# An antibody Fv against a TfoX N-terminal domain-containing protein

The starting design is an antibody Fv that sits mainly on the N-terminal helix of its target, a TfoX N-terminal domain-containing protein from Alphaproteobacteria. Nothing here is measured: structures and binding outcomes alike are computational predictions.

Target: MSDLMETVLIERTRELIPDDNVEQKKMFGSTCFMVNGNMLICASKRGLMARVGKDQEAEALSKPHATPCRPAGRPMPGFIRVEPEGIESDKDLKSWVDLARNYVCALPPKQAKPRKSKSGKARP

Starting design: VH: EVQLVESGGGLVQPGGSLRLSCAASGFTIRRADMNWVRQAPGKGLEWVANIKADDGSTYYVDSVRGRFTISRDNAKNSLYLQMNSLRAEDTAVYYCARDIILEDPPPIAIMLYWGQGTLVTVSS VL: DIQMTQSPSTLSASVGDRVTITCRASQSVSNHLAWYQQKPRKAPKLLIYKASDLYSGVPSRFSGSGSGTEFTLTISSLQPDDFATYYCQQSYSNVYTFGGGTKVEIK

Here is the predicted structure of the unmutated complex.
């Protein structure tokens, strides 16, 4: 898809995520939406990658235009690639957002804080 | 689906005031850069005003600066154009339009979504 | 403000003709240039963005070229659906401007 249509997909996806604390991060040619530090969905020119979890994978793969996510040919369990045809309507896009949220919103928040500083000066 | 519906046009005397509304659906207007564009009968398109999503900055064509105010109401998901001190040359169909912003350096704005327009007639 | 000068203002052509419309900017707008098609009593529709990129669903007979100050919209073989008015528009400045328009009429 074109860069314009990719931008439209990113904006549509943001509109369909009801959570207030959503972060957008650019990762490897994709815009990834994070909820409490956990990846929910990534949008790119290739369509959508949805984190649905292993238990929902069979249900997700039964949907049209869905395939297992295999970056560099490696299996990535619980992640689903959705071709642009499978997310043309907001109804279809929302169904993927909801499926991913069902798994991701139950995850513990990710707290990847930097290590504490050790450069403090000695006191007397 | 993104939809934009303008209203509030009508007949007004020179020196009068009018407020145009643009109801947005399918997206959150707070997140979008929005425009008013007008077209006098039998004439070309003229961009009128823009409001930016990020900081709320506003920009106007010189002929309306100081007389027109673009604003939005996020609770009503609506864009407004307050038009004061109206003149005969303000007679036009007024469209609202939503930008899509490509992240090319520098960013490129593209008015992708348009409403149907509302007619303003300024006449004695 | 950046002035956009579009020519011709009116163009008569037949189905099958190659149509060329030009747009000149008073200063560089880089590739921040869009082309719109407008039919009577309807809102404009995007055809071309970034000077040369075709919007989704626009027929491949439409093409755009140029950068900086000179831009061209070309229709390689005019079709009945293409009789309309065409506008260029720059978004390089925070104050957008349109060209004056080109009405393409049946000969």
């Amino acid at each position: 898809m074109s860069d314009l249509m990719e931008t439209v997909l990113i904006e549509r996806t943001r509109e369909l995520i009801p959570d207030d604390n959503v972060e957008q991060k650019k990762m490897f040619g994709s815009t990834c939406f994070m909820v409490n530090g956990n990846m929910l969905i990534c949008a790119s020119k290739r369509g959508l990658m949805a984190r649905v979890g292993k238990d929902q994978e069979a249900e997700a793969l039964s949907k049209p235009h869905a395939t297992p996510c295999r970056p560099a040919g490696r299996p990535m369990p619980g992640f689903i690639r959705v071709e642009p045809e499978g997310i043309e309507s907001d109804k279809d896009l929302k169904s993927w957002v909801d499926l991913a949220r069902n798994y991701v919103c139950a995850l513990p928040p990710k707290q990847a804080k930097p290590r504490k500083s050790k450069s403090g000066k000695a006191r007397p | 689906e993104v939809q934009l519906v303008e209203s509030g046009g009508g007949l007004v005397q020179p020196g009068g005031s009018l407020r145009l509304s643009c109801a947005a659906s399918g997206f959150t207007i707070r997140r979008a850069d929005m425009n008013w564009v007008r077209q006098a009968p039998g004439k070309g398109l003229e961009w009128v005003a823009n409001i930016k999503a990020d900081d709320g900055s506003t920009y106007y064509v010189d002929s309306v600066r100081g007389r027109f105010t673009i604003s939005r109401d996020n609770a009503k998901n609506s864009l407004y154009l307050q038009m004061n001190s109206l003149r005969a040359e303000d007679t036009a169909v007024y469209y609202c339009a939503r930008d899509i912003i490509l992240e090319d350096p520098p960013p490129i704005a593209i008015m992708l979504y348009w409403g149907q327009g509302t007619l303003v007639t300024v006449s004695s | 403000d950046i002035q956009m000068t579009q020519s011709p203002s009116t163009l008569s052509a037949s189905v099958g003709d190659r149509v060329t419309i030009t747009c000149r900017a008073s200063q560089s707008v880089s590739n921040h240039l869009a082309w719109y098609q407008q039919k009577p009593r309807k809102a404009p529709k995007l055809l071309i963005y970034k000077a040369s990129d075709l919007y989704s669903g626009v027929p491949s007979r439409f093409s755009g070229s140029g950068s900086g100050t000179e831009f061209t919209l070309t229709i390689s073989s005019l079709q009945p659906d293409d009789f309309a008015t065409y506008y260029c528009q720059q978004s390089y400045s925070n104050v957008y401007t349109f060209g004056g328009g080109t009405k393409v009429e049946i000969k």

Numbering is sequential along each chain, and residues labelled heavy or light belong to the binder. In CDR-H3, heavy I100 lies against target L4, T7 and V8, and heavy L102 against target D3 and L4. Heavy R98 forms a salt bridge with target E11, and heavy E103 with target K26. In CDR-H1, heavy F27, T28 and R31 gather around target E15. Light Y49, K50, Y55 and S56 cover the start of the helix, from target D3 to M5.

Each step modifies the incumbent, the best design so far.

## 1. Heavy I101→T and light D53→S

Carrying heavy I101→T and light D53→S, the binder is predicted to bind better than the starting design. Light D53 in CDR-L2 holds a negative charge near target D3, while serine is neutral and makes no lasting contact. Heavy I101 only grazes target T7 and E11, and threonine grazes just T7. Relief of charge repulsion is a plausible explanation, though the step does not separate the changes. Both carry forward.

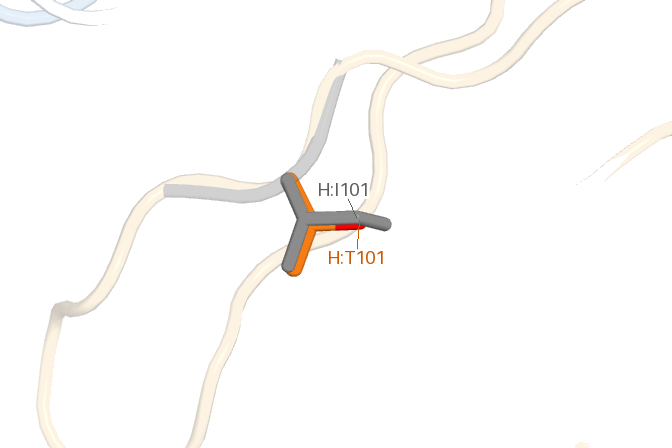
Heavy I101→T, with the old side chain gray and the new one orange; target residues, blue in close-ups, are too distant to appear here. Dashes in these pictures mark polar contacts in a single prediction; a bond that most other predictions lack is treated as absent in the text.

## 2. Heavy T28→D and heavy R30→I

With heavy T28→D and R30→I in place, the modelled binder appears to underperform the incumbent by a wide margin. Aspartate keeps the backbone hydrogen bond to target E15, but trades threonine's other hydrogen bond for a likely repulsive pairing of acids. Heavy R30's faint touch on target P124 disappears, and heavy R31 stops resting against target R14. Neither change is kept.

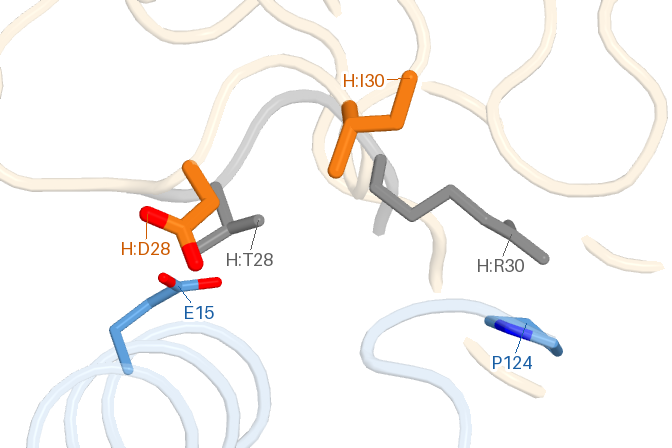
Heavy T28→D and R30→I with target E15 and P124.

## 3. Heavy G26→D and heavy L102→N

Heavy G26→D and L102→N are predicted to make the binder much looser than the incumbent. The variant has no reliable placement, so its contacts are unknown. Asparagine puts a polar amide where leucine lies against target D3 and L4, and aspartate adds an acid where glycine skims target E15. Either could be costly, and both are dropped.

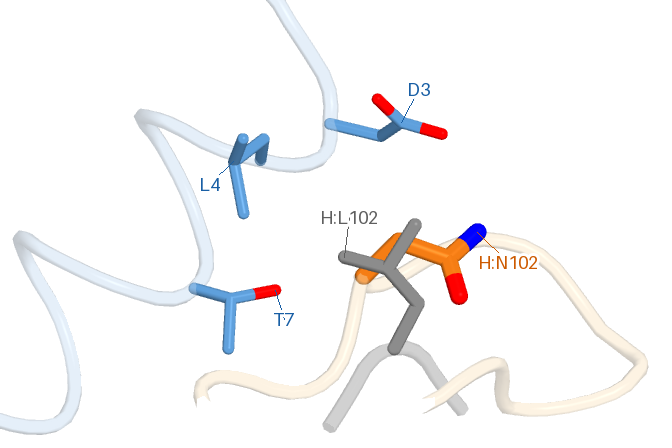
Heavy L102→N, overlaid on the incumbent's pose, with target D3, L4 and T7.

## 4. Heavy Y113→F

Carrying heavy Y113→F, the binder is impaired in predicted binding relative to the incumbent. Without its hydroxyl, this CDR-H3 ring settles against target V8, which tyrosine only brushes. Heavy I110 and L112 gain packing against target L4, and heavy E1 gains a backbone hydrogen bond to target D90, while heavy R31 loses its packing against target R14. These mostly favorable-looking shifts do not explain the result. Tyrosine stays.

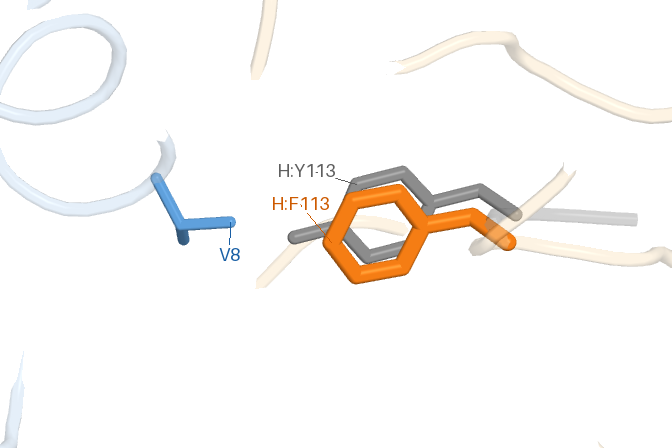
Heavy Y113→F with target V8.

## 5. Heavy I110→T and light Y49→N

With heavy I110→T and light Y49→N in place, the binder is expected to fall far short of the incumbent. Light Y49, a framework residue, hydrogen-bonds to target D3 and lies against target L4, which heavy I110 also touches lightly. No dependable pose emerges for the variant. The smaller, more polar replacements may cover that leucine poorly, and the incumbent stands.

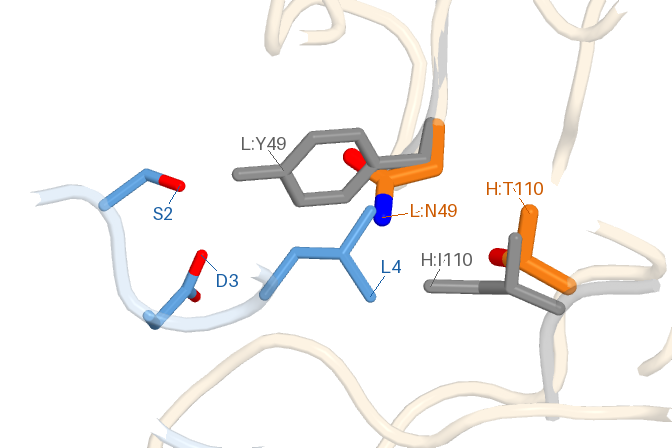
Light Y49→N and heavy I110→T, overlaid on the incumbent's pose, with target S2, D3 and L4.

## 6. Heavy R31→G and light K50→Y

Heavy R31→G and light K50→Y likely make the modelled binder far looser than the incumbent. Heavy R31 forms a salt bridge with target E15 and lies along target R14 despite their shared charge, and light K50 pairs with target D3. The variant cannot be placed with confidence, plausibly because it gives up positive partners for acids at both ends of the helix. Both changes are discarded.

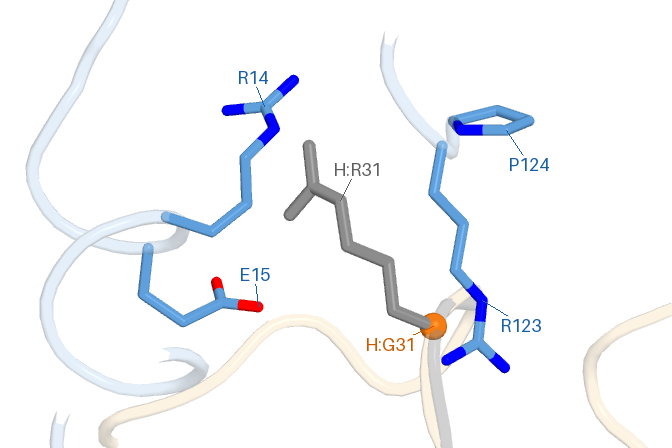
Heavy R31→G, overlaid on the incumbent's pose, with target R14, E15, R123 and P124.

## 7. Heavy E103→P

Carrying heavy E103→P, the binder is improved in predicted binding over the incumbent. The glutamate's initial salt bridge with target K26 is only a glancing contact in the incumbent, so there may be little to lose. Proline brushes target T7 instead, which hardly explains the gain. It may stiffen CDR-H3, or help by removing a negative charge near an acidic helix. The change carries forward.

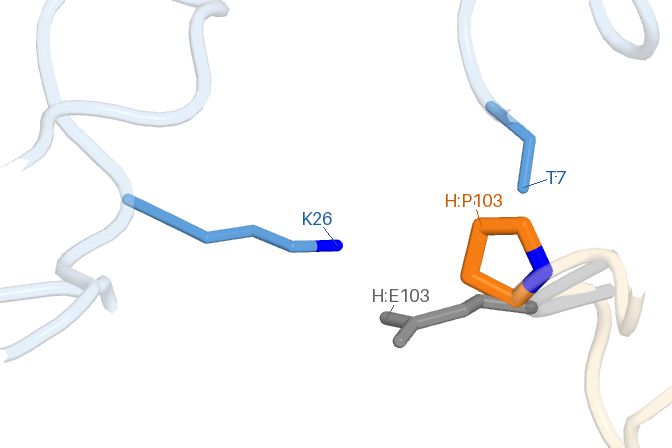
Heavy E103→P with target T7 and K26.

## 8. Heavy S57→K

With heavy S57→K in place, the binder appears to roughly match the incumbent in predicted binding. Neither serine nor lysine at this CDR-H2 position keeps in contact with the target, which fits the outcome. Heavy L102 picks up packing against target T7 without evident benefit. The incumbent keeps serine.

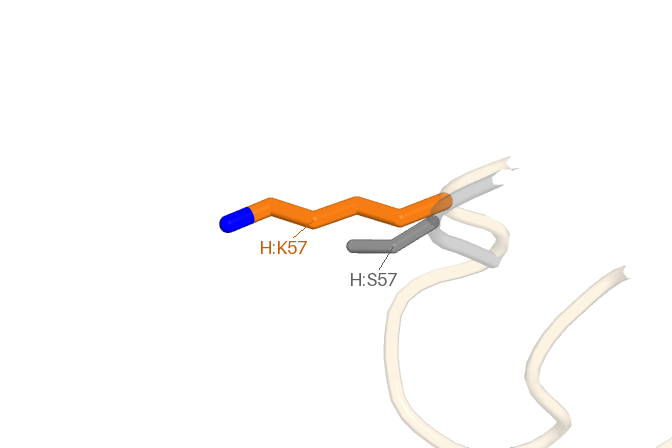
Heavy S57→K, with no target residue near enough to draw.

## 9. Light Y49→L and light Y55→D

Light Y49→L and Y55→D are expected to give a much looser binder than the incumbent. Leucine at light 49 still meets target L4, but loses tyrosine's hydrogen bond and packing with target D3. Aspartate at light 55 scarcely reaches target L4, where the ring rests before the change. Heavy L102 also shifts its packing from target D3 to T7. Losing aromatic cover at the start of the helix is a likely cause, and both tyrosines stay.

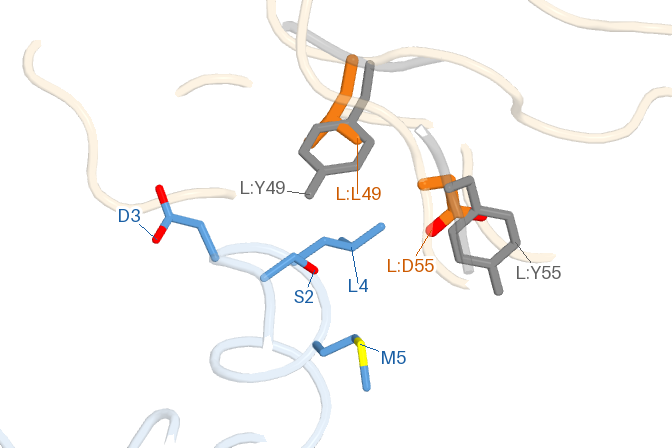
Light Y49→L and Y55→D with target S2, D3, L4 and M5.

## 10. Heavy T101→H and heavy L102→I

Carrying heavy T101→H and L102→I, the binder has weaker computed binding than the incumbent. Histidine grazes target T7 and E11 as threonine does in the incumbent, and isoleucine keeps leucine's contacts with target D3 and L4. The contacts therefore leave the loss unexplained, although added bulk or altered branching could disturb the loop. Neither change is kept.

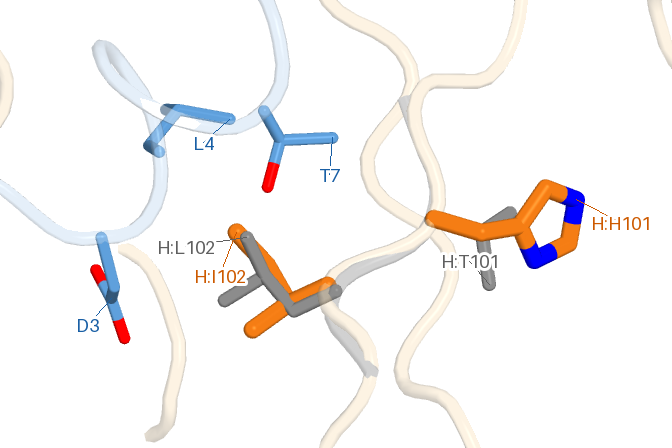
Heavy L102→I and T101→H with target D3, L4 and T7.

## 11. Light Y49→R

With light Y49→R in place, the binder is predicted to underperform the incumbent severely. Arginine might seem a natural partner for target D3, yet the variant has no trustworthy pose. Tyrosine both hydrogen-bonds to that aspartate and lays its ring against target D3 and L4. Because this change comes alone, it suggests that an opposite charge cannot replace the ring's fit. Tyrosine remains.

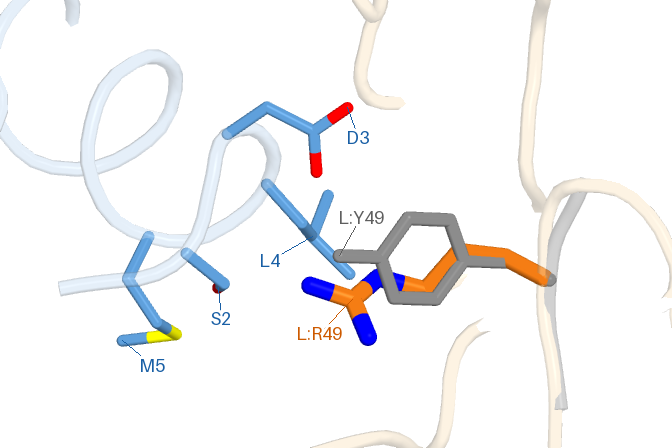
Light Y49→R, overlaid on the incumbent's pose, with target S2, D3, L4 and M5.

## 12. Heavy R98→Y and heavy I100→L

Heavy R98→Y and I100→L likely leave the modelled binder much looser than the incumbent. Tyrosine cannot reproduce arginine's salt bridge with target E11. Leucine remains hydrophobic but branches farther from the backbone than isoleucine, and may fit less well against target L4, T7 and V8. The variant's placement is too uncertain to check either idea, and both changes are dropped.

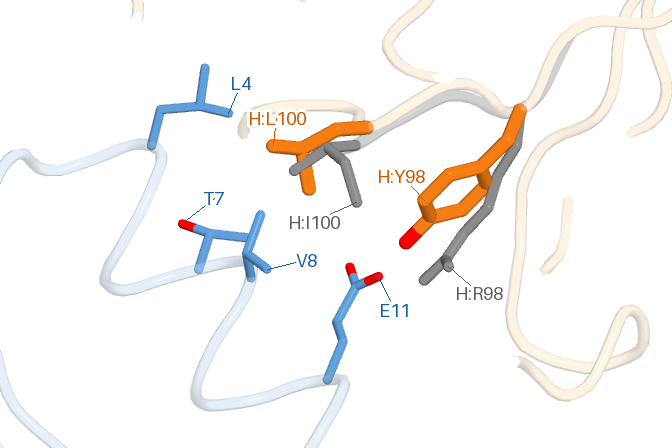
Heavy I100→L and R98→Y, overlaid on the incumbent's pose, with target L4, T7, V8 and E11.

## 13. Heavy D104→S and light Y49→V

Carrying heavy D104→S and light Y49→V, the binder is greatly impaired in predicted binding against the incumbent. Serine removes an acid near target D3, but valine lacks the ring and hydroxyl with which light Y49 engages target D3 and L4. No reliable pose results. Losing the tyrosine probably outweighs any charge relief, and the effect of heavy D104→S alone is unknown. The incumbent stands.

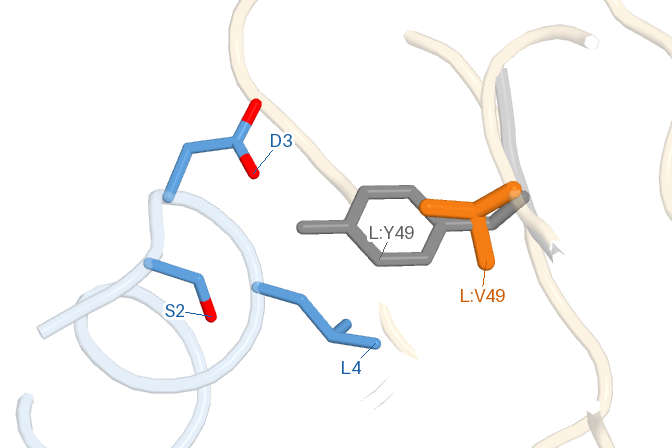
Light Y49→V, overlaid on the incumbent's pose, with target S2, D3 and L4.

## 14. Light Y49→V and light S56→Y

With light Y49→V and S56→Y in place, the binder appears to trail far behind the incumbent in computed binding. The tyrosine at target D3 and L4 is again removed, and a bulky ring replaces the small serine lying against target M5. Crowding there could add to the loss, but the variant cannot be positioned well enough to tell. Neither change carries forward.

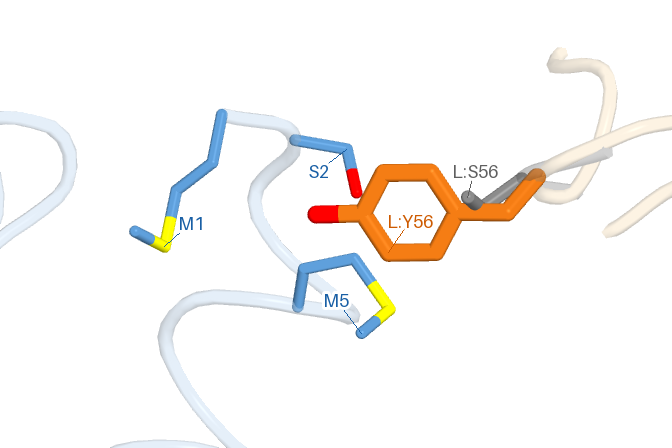
Light S56→Y, overlaid on the incumbent's pose, with target M1, S2 and M5.

## 15. Heavy P107→E and light S53→D

Heavy P107→E and light S53→D are predicted to make the binder looser than the incumbent. Heavy 107 has no persistent target contact as either residue, while aspartate at light 53 restores the like charge beside target D3. This agrees with the repulsion inferred in step 1, although losing a CDR-H3 proline may also matter. Both changes are set aside.

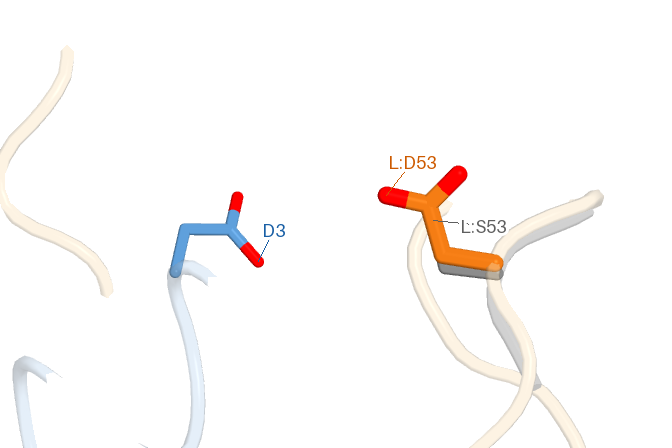
Light S53→D with target D3.

## 16. Heavy R98→K and heavy I100→V

Carrying heavy R98→K and I100→V, the binder is improved in predicted binding relative to the incumbent. Lysine preserves the salt bridge with target E11. Valine keeps the packing against target L4, T7 and V8 and adds E11, while heavy I110 settles against target L4. Unlike step 12, this pair retains both the positive charge and the branch next to the backbone, and its smaller side chains may let the loop sit more snugly. Both changes are kept, with their separate contributions unknown.

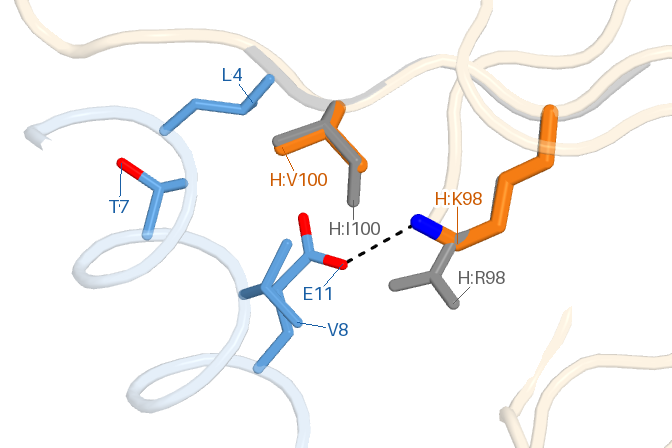
Heavy I100→V and R98→K with target L4, T7, V8 and E11.

## The resulting design

The best design overall: VH: EVQLVESGGGLVQPGGSLRLSCAASGFTIRRADMNWVRQAPGKGLEWVANIKADDGSTYYVDSVRGRFTISRDNAKNSLYLQMNSLRAEDTAVYYCAKDVTLPDPPPIAIMLYWGQGTLVTVSS VL: DIQMTQSPSTLSASVGDRVTITCRASQSVSNHLAWYQQKPRKAPKLLIYKASSLYSGVPSRFSGSGSGTEFTLTISSLQPDDFATYYCQQSYSNVYTFGGGTKVEIK

It carries heavy R98→K, I100→V, I101→T and E103→P, together with light D53→S. It is predicted to bind far better than the starting design, and its interface is modelled with confidence.

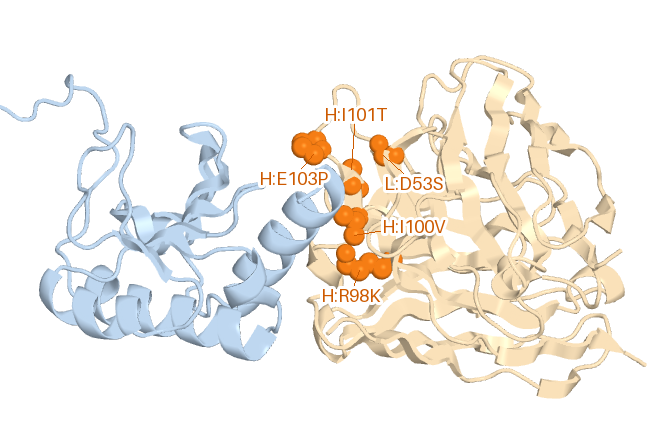
The whole final complex, with the target pale blue, the binder pale orange and the side chains that differ from the start as orange spheres.

## What this target wants from a binder

The predictions favor close hydrophobic cover over target L4, T7 and V8. In the best design this comes from a compact, branched valine at heavy 100 and leucine at heavy 102, supported by heavy I110, heavy L112 and light Y55. Tyrosine is favored at light 49, where it combines packing with a hydrogen bond to target D3. Every variant lacking it fares far worse, although only arginine is tested alone.

Around that patch, the predictions favor positive partners for the helix's acids: light K50 for target D3, lysine or arginine at heavy 98 for target E11, and heavy R31 for target E15. Small neutral side chains appear suited to heavy 28, which hydrogen-bonds to target E15, and to light 53 and 56. Proline is preferred to glutamate at heavy 103, and tyrosine to phenylalanine at heavy 113.

Largely on the evidence of paired changes, the predictions disfavor adding acids near target D3 or E15, removing salt bridges to the helix, and putting small polar residues in place of those covering target L4.